The target is a steroid delta-isomerase domain protein from Bacteroidota.

Target sequence: MKKEFINTKCSYLLLIFCLFTGVTQAQVGTKKNNLKETAEQVVQRQLEAYNARNIEAFMATYSDSVKLYRYPHRLISKGKKSMRKGYARMFEKVTELHCKIVKRIVLGNKVIDQERVTGFPGWKKNGPLEAVAVYTVKNGLIDSVTFIRGK

Starting minibinder sequence: DEDDVPITMELVDKLYKKAKKAGDKEAMEQLRYVRDYVKENPDDDGEGGSPAEPMAAQFILRRLKNKYLN

Structure prediction before any mutation:
């Protein structure tokens, strides 16, 4: 009965104790000089959030003015609000969602991923969705994505 | 794009009847997913949000149309 309460308090007390013993190395290092991510690091963090189905971490990698395109230039989503709506629903409903990167090309502020997405209901035998995603990163955030649909 | 089919309740219902008659439980599960997607996105013309959901719906509907409706 008290085990859940004890676990919470132990976690909290450990955090307080670490603060009493001084400055954490991670906090000091990040404050000093590590505000820049490469385009690849931003896109990789977005992929990890996608695979965790973590909508807050996922959306945090995108600019407020993000645009999603279907190749070659068809606009399919503009801004975080409409983008969040679609991804949040998918993350909730597709509990086995997984995106595997087959190949990646990094060229300046662009990252190009060949993706295989699995986990949709009724797909136990495989038949991944295949696409290429072309990410454009500006100011440490994904500013646009162009999707090239596979078969 | 040439092989795309409409993502509509009419097509879902038509394919679901065929899948049920055939005892195709996997197709029925896939079509329930597409049905729920269409119901939750009534004004969605394949735009907005995640591209993976409309791609999954299109993949399912194209395959099942070919299987059951030619």
């Amino acid at each position: 009965m008290k085990k859940e309460f004890i676990n919470t308090k132990c976690s909290y007390l450990l955090l307080i104790f670490c603060l009493f013993t001084g400055v954490t190395q991670a906090q000091v290092g990040t404050k000093k000089n590590n505000l820049k991510e490469t385009a690849e690091q931003v896109v990789q963090r977005q992929l990890e959030a996608y695979n965790a189905r973590n909508i807050e971490a996922f959306m945090a990698t995108y600019s407020d003015s993000v645009k999603l395109y279907r190749y070659p230039h068809r606009l399919i989503s503009k801004g975080k609000k409409s983008m969040r709506k679609g991804y949040a629903r998918m993350f909730e409903k597709v509990t086995e969602l997984h995106c595997k990167i087959v190949k990646r090309i990094v060229l300046g502020n662009k990252v190009i991923d060949q993706e295989r997405v699995t986990g949709f209901p009724g797909w136990k035998k495989n038949g991944p969705l295949e696409a290429v995603a072309v990410y454009t990163v500006k100011n440490g955030l994904i500013d646009s994505v162009t999707f090239i649909r596979g078969k | 794009d040439e092989d795309d089919v409409p993502i509509t309740m009419e097509l879902v219902d038509k394919l679901y009847k065929k899948a049920k008659k055939a005892g195709d439980k996997e197709a029925m599960e896939q079509l329930r997913y597409v049905r729920d997607y269409v119901k939750e996105n009534p004004d969605d013309d394949g735009e907005g949000g995640s591209p993976a959901e409309p791609m999954a719906a299109q993949f399912i509907l194209r395959r099942l149309k070919n299987k059951y409706l030619n």

All structures and binding effects described here are computed predictions that only experiments could confirm.

## Design 1: E53P and A56E

Making E53P and A56E in the starting binder, the first template, is predicted to impair binding. Both positions lie in binder helix 3, where Glu53 rests against target Met90 and Ala56 against target Phe120. The variant cannot be placed reliably on the target, so its contacts are unknown. Proline may disturb the helix, and glutamate may sit poorly beside an aromatic ring, but the effects cannot be separated.

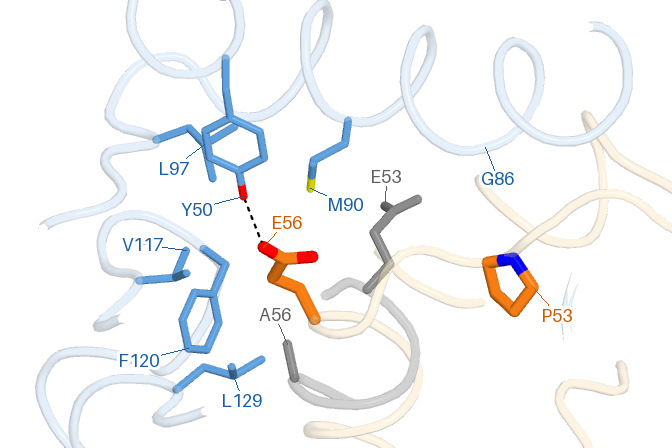
E53P and A56E near target Met90 and Phe120, with old side chains in gray, new ones in orange and target residues in blue. Dashes in these pictures mark polar contacts in a single prediction; the text follows the consensus of the predictions, so the two can differ.

## Design 2: E47S

E47S is predicted to be neutral. Glu47, in a binder loop, only grazes target Ile76, and serine makes similarly faint contact with target Ile76, Ser77 and Ser82. Neither side chain seems to contribute much in this setting, and the template keeps its glutamate.

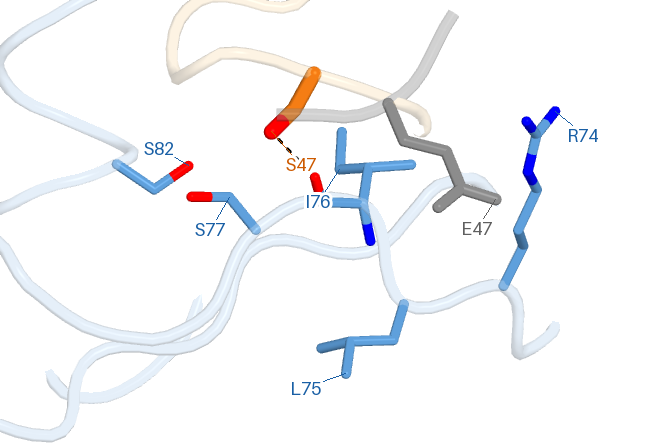
E47S beside target Ile76, Ser77 and Ser82.

## Design 3: Y33E and P51R

Together, Y33E and P51R are expected to hurt binding severely. In the template, Tyr33 of helix 2 lies against target Val94, Phe120 and Pro121, while Pro51 of helix 3 meets target Tyr87 and Phe147. No trustworthy bound arrangement emerges for the variant. Both substitutions bring charge to largely nonpolar contacts, so either could be responsible, and neither is kept.

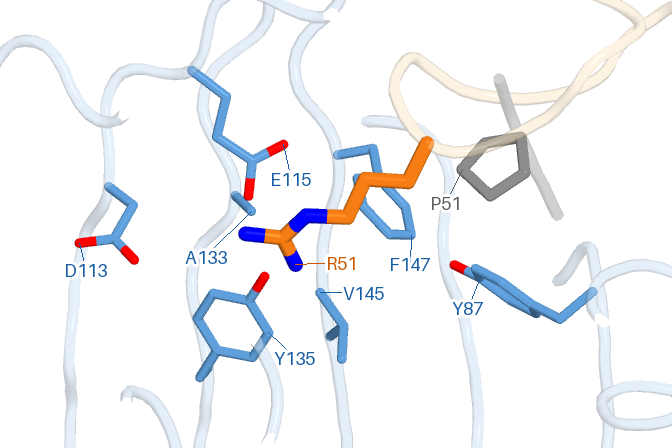
P51R overlaid on the template's pose, near target Tyr87, Glu115 and Phe147.

## Design 4: M55A and F59W

The helix 3 pair M55A and F59W leaves predicted binding about the same. Met55 leans on target Arg149, which the shorter alanine scarcely reaches. Trp59 keeps the contact that Phe59 has with target Leu129 but trades target Trp123 for Asn126. Elsewhere, binder Gln30 gains a hydrogen bond to the backbone of target Pro121, while binder Gln30 and Ile60 both lose target Trp123. Gains and losses may roughly cancel, and the template is unchanged.

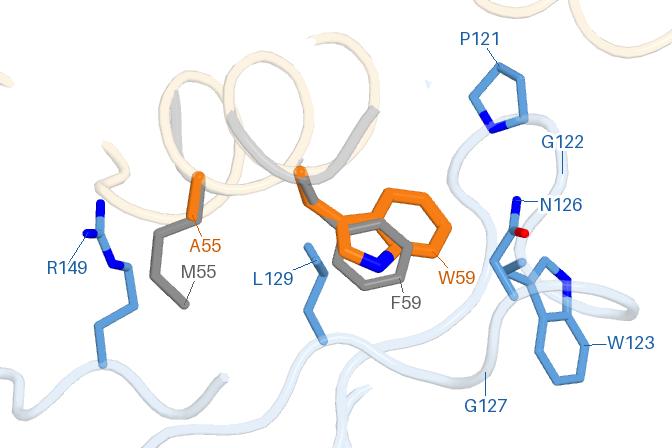
M55A and F59W with target Trp123, Asn126, Leu129 and Arg149.

## Design 5: D1E and E53V

Combining D1E with E53V is predicted to be deleterious. Asp1, at the binder's N terminus, forms a salt bridge with target Arg70, whereas Glu1 only brushes target Arg70 and Tyr71. Binder position 53 touches target Met90 as either glutamate or valine. The cost could come from the lost salt bridge or from valine's low helix propensity. Both substitutions are dropped.

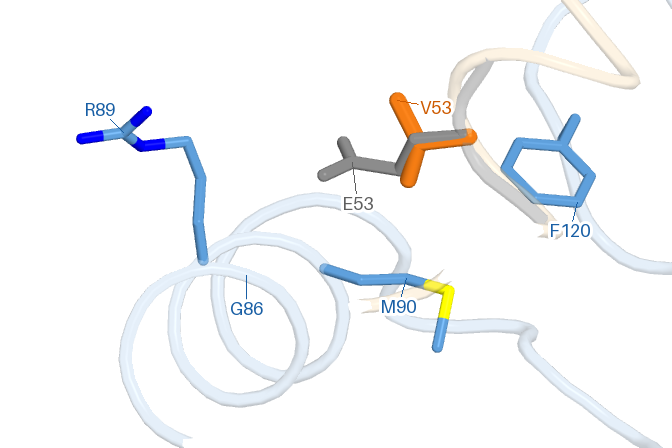
E53V near target Arg89, Met90 and Phe120.

## Design 6: E26R and A56N

With E26R and A56N, binding is expected to suffer. In binder helix 2, Arg26 keeps the contact with target Gly122 and adds a hydrogen bond to its backbone. Binder Asn56 still meets target Phe120, so the contacts alone do not explain the decline. One possibility is that a larger, polar amide fits poorly where alanine's methyl group meets the ring. The template stays as it is.

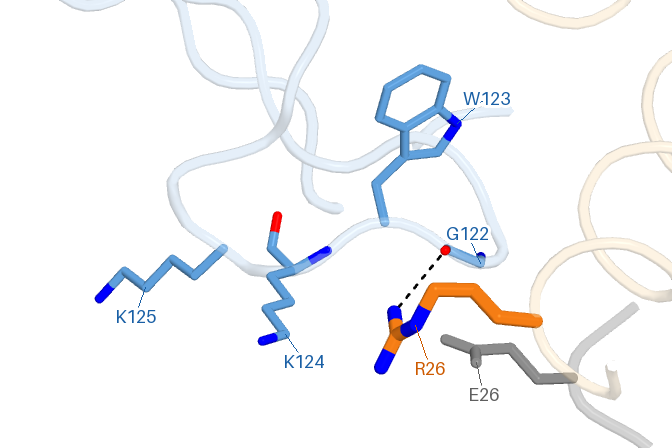
E26R beside target Gly122, Trp123, Lys124 and Lys125.

## Design 7: P51E

On its own, P51E is predicted to improve binding. Binder Pro51 sits against target Tyr87 and Phe147. Glutamate retains the Phe147 contact, touches target Ile76 and forms salt bridges with target Arg70 and Arg149. It probably suits this spot because its methylene groups can lie along nonpolar surface while its carboxylate reaches the arginines.

Binder Asp4 gives up its salt bridge to target Arg149, but an unfavorable close approach between binder Arg62 and that same arginine also disappears. This design becomes the template.

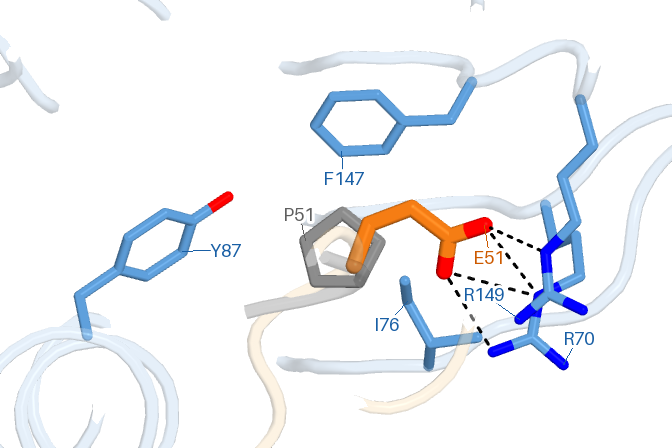
P51E among target Arg70, Ile76, Tyr87, Phe147 and Arg149.

## Design 8: E26D and A52L

Adding E26D and A52L is predicted to impair binding. Shortening binder Glu26 to aspartate leaves little contact with target Gly122. In helix 3, Ala52 rests on target Phe120, whereas leucine reaches target Met90 and Val117 instead. Either the weaker helix 2 contact or the loss of a close fit against the ring could matter, and the pair is not carried forward.

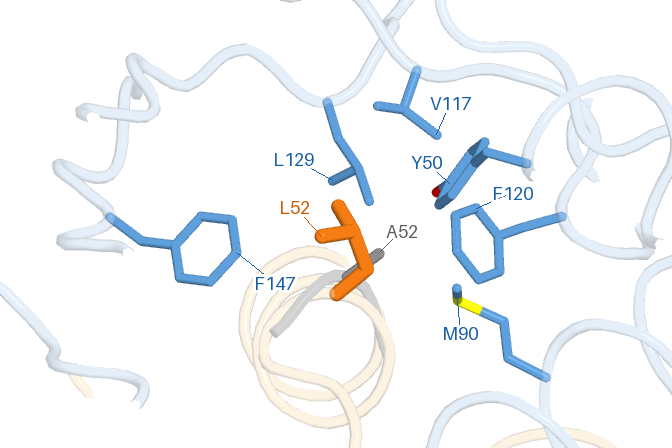
A52L with target Met90, Val117 and Phe120.

## Design 9: E29K and S50A

The substitutions E29K and S50A are predicted to be beneficial. Glu29 of binder helix 2 touches target Pro121 and Gly122, but lysine finds no lasting partner. In the loop before helix 3, Ala50 lies against target Tyr87 and Met90 just as serine does, and binder Tyr33 loses target Val94.

No new contact accounts for the gain. A methyl group may suit those nonpolar neighbors better than serine's hydroxyl does, though neither substitution is tested alone. Both enter the template.

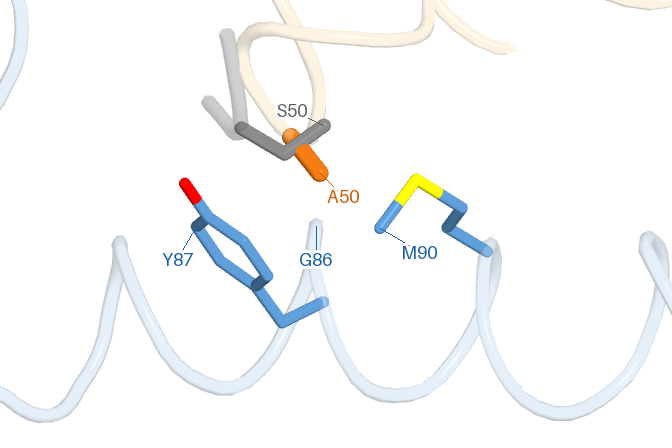
S50A next to target Gly86, Tyr87 and Met90.

## Design 10: E40Y and E51M

E40Y paired with E51M is expected to hurt. Glu40 in binder helix 2 forms salt bridges with target Arg89 and Lys93. Tyrosine loses them, although it still lies against Arg89 and hydrogen bonds to the backbone of target Lys85. Binder Met51 keeps target Phe147 but cannot pair with target Arg70 and Arg149. Binder Asp1 and Asp4 pick up salt bridges at those arginines, apparently without making up the difference. The template retains both glutamates.

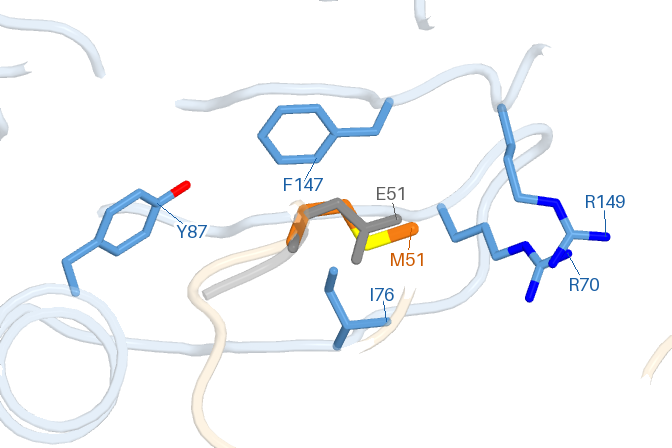
E51M near target Arg70, Phe147 and Arg149.

## Design 11: A56I

The single substitution A56I is predicted to be strongly deleterious. Like alanine, Ile56 contacts target Phe120 and Leu129, but the surrounding contacts change. Binder Tyr33 and Ala52 both come off Phe120, and they now touch target Val94 and Met90, respectively. The branched side chain probably acts as a wedge, keeping its neighbors from the ring they share. Ala56 stays.

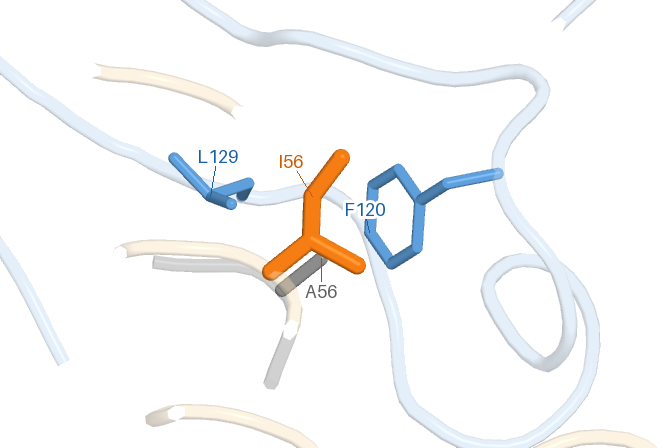
A56I against target Phe120 and Leu129.

## Design 12: Y33F and E51A

Introducing Y33F and E51A is predicted to impair binding. Without its hydroxyl, binder residue 33 keeps target Pro121 but loses target Phe120. Binder Ala51 still touches target Phe147, while the salt bridges to target Arg70 and Arg149 pass to binder Asp4. As in design 10, an acid near the N terminus may be a poor replacement for Glu51, although Y33F could also contribute. Neither substitution is adopted.

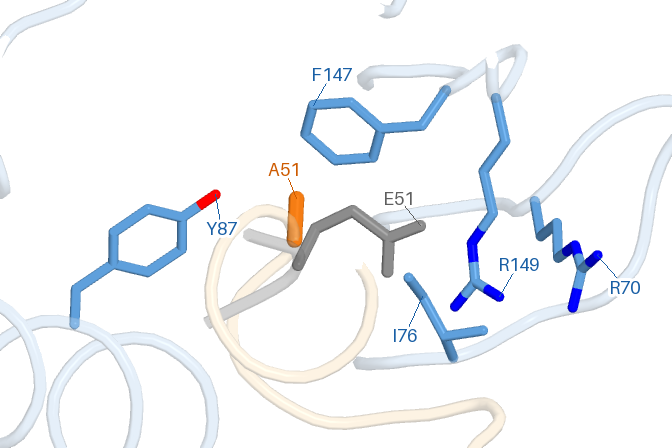
E51A with target Arg70, Phe147 and Arg149.

## Design 13: Y37F and F59V

Y37F and F59V together are expected to help. Position 37 in binder helix 2 has no persistent target contact with either ring. In helix 3, the smaller Val59 meets target Asn126 and Leu129, as phenylalanine does. Away from both sites, binder Glu47 gains a salt bridge with target Arg149. The local contacts do not explain the improvement, which may reflect a subtle change in how the binder settles. The template takes both substitutions.

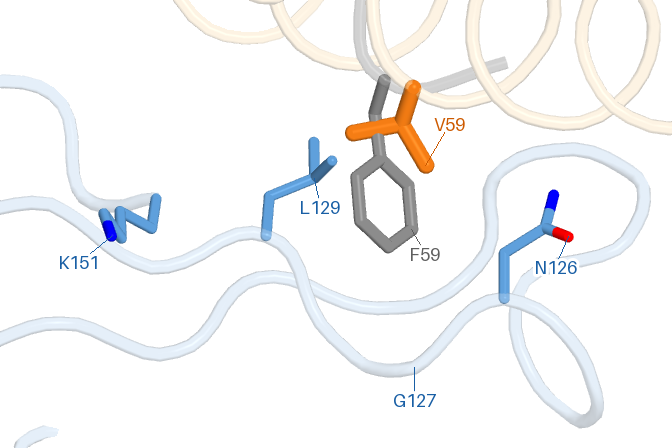
F59V beside target Asn126 and Leu129.

## Design 14: A52I

A52I alone is predicted to be deleterious. Binder Ala52 touches only target Phe120, while isoleucine also reaches target Met90, Val117 and Leu129. Meanwhile, binder Met55 loses its own contact with Leu129. Touching more hydrophobic residues need not mean a better fit, and here the added bulk probably crowds the face of helix 3. The template keeps alanine.

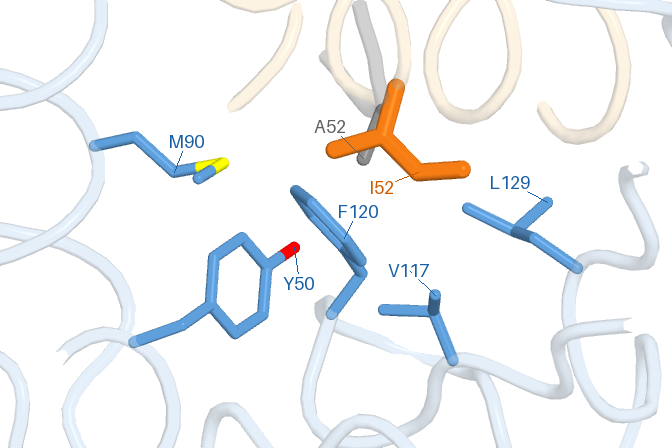
A52I among target Met90, Val117, Phe120 and Leu129.

## Design 15: D43G

D43G is expected to make little difference. This binder loop position has no stable contact with the target as aspartate or glycine. Binder Glu47 loses its salt bridges to target Arg70 and Arg149, and binder Val59 loses target Leu129, which suggests that these interactions are dispensable. The substitution is not retained.

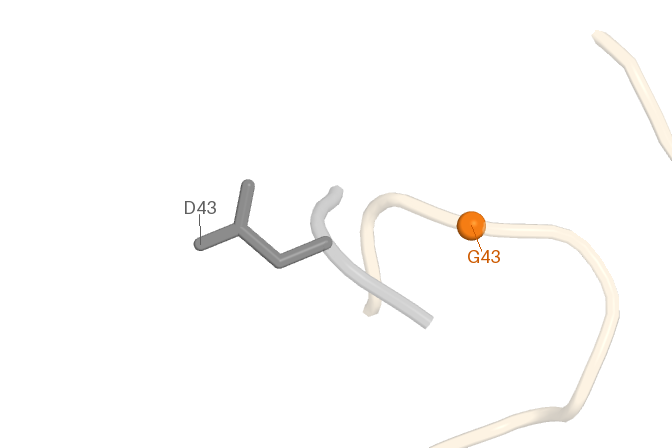
D43G with the old binder overlaid on the new pose and no target residue near enough to draw.

## Design 16: A52I and E53D

When A52I is joined by E53D, the pair is predicted to impair binding greatly. Binder Ile52 again reaches target Met90, Val117 and Phe120. Binder Glu53 lies against target Met90 and Phe120, whereas aspartate loses the ring and forms a salt bridge with target Arg89. The binder also shifts on the target, and its Glu47 salt bridges disappear.

The decline exceeds that of A52I alone, suggesting that E53D adds a cost in this background, perhaps through shorter reach or lower helix propensity. The template is unchanged.

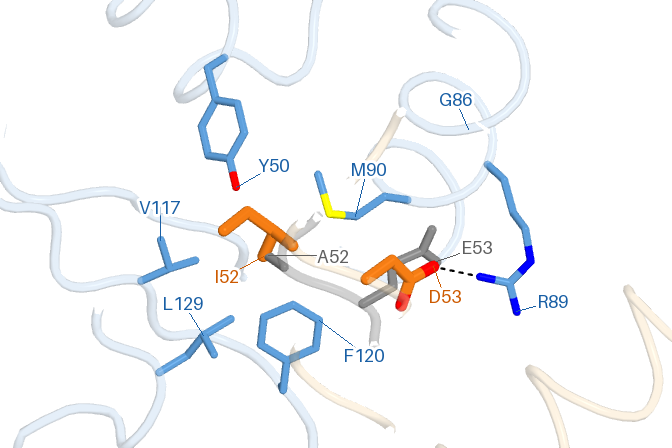
A52I and E53D near target Arg89, Met90, Val117 and Phe120.

## Design 17: P54Y

The predicted effect of P54Y is neutral. Whether proline or tyrosine, this helix 3 residue only skims target Arg70 and Arg149. Binder Phe37 gains contact with target Arg89, and backbone hydrogen bonds link binder Asp45 and Gly48 to target Arg74 and Gly86, respectively. Binder Glu47 again loses its salt bridges. These rearrangements bring no clear net benefit, so Pro54 remains.

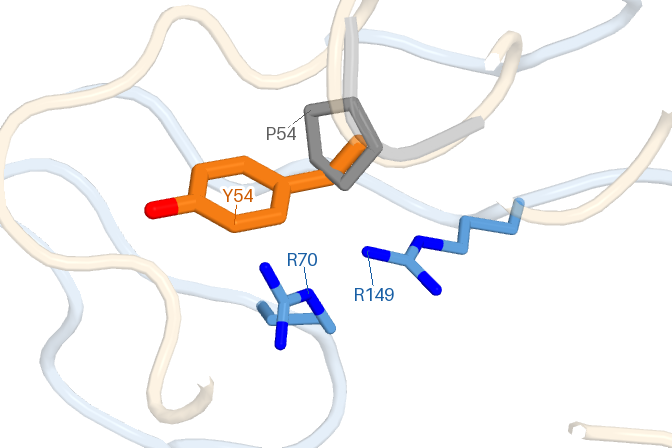
P54Y beside target Arg70 and Arg149.

## The final design

The best overall is design 13, which carries E29K, Y37F, S50A, P51E and F59V. It is predicted to bind far better than the starting minibinder, and its interface is modelled with confidence.

Final sequence: DEDDVPITMELVDKLYKKAKKAGDKEAMKQLRYVRDFVKENPDDDGEGGAEAEPMAAQVILRRLKNKYLN

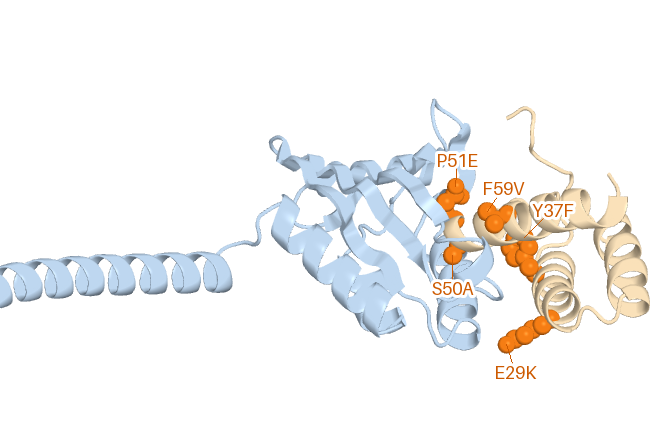
The final complex, with the target in pale blue, the binder in pale orange and side chains that differ from the start as orange spheres.

## What this target wants from a binder

The predictions favor a close fit around target Phe120, supplied by binder Tyr33, Ala52, Glu53 and Ala56. Positions 52 and 56 do best as alanine, and isoleucine alone is expected to hurt at either, especially at 56. Tyr33 and Glu53 appear worth keeping, though they are only ever changed alongside another residue.

The predictions also favor glutamate at binder position 51, where it pairs with target Arg70 and Arg149 and rests on target Phe147. This is the only gain traceable to a single substitution. Binder Glu40 offers a similar charge match to target Arg89, with less direct support, while the salt bridges of binder Glu47 can be lost at little predicted cost.

Around this center, the favored design places binder Ala50 against target Tyr87 and Met90, and binder Met55 and Val59 against target Leu129, with position 59 apparently accepting nonpolar side chains of varied size. Binder Gln30 and Arg63 hydrogen bond to target Asn126. Above all, the predictions argue against adding bulk at binder positions 52 and 56 or giving up the acid at 51.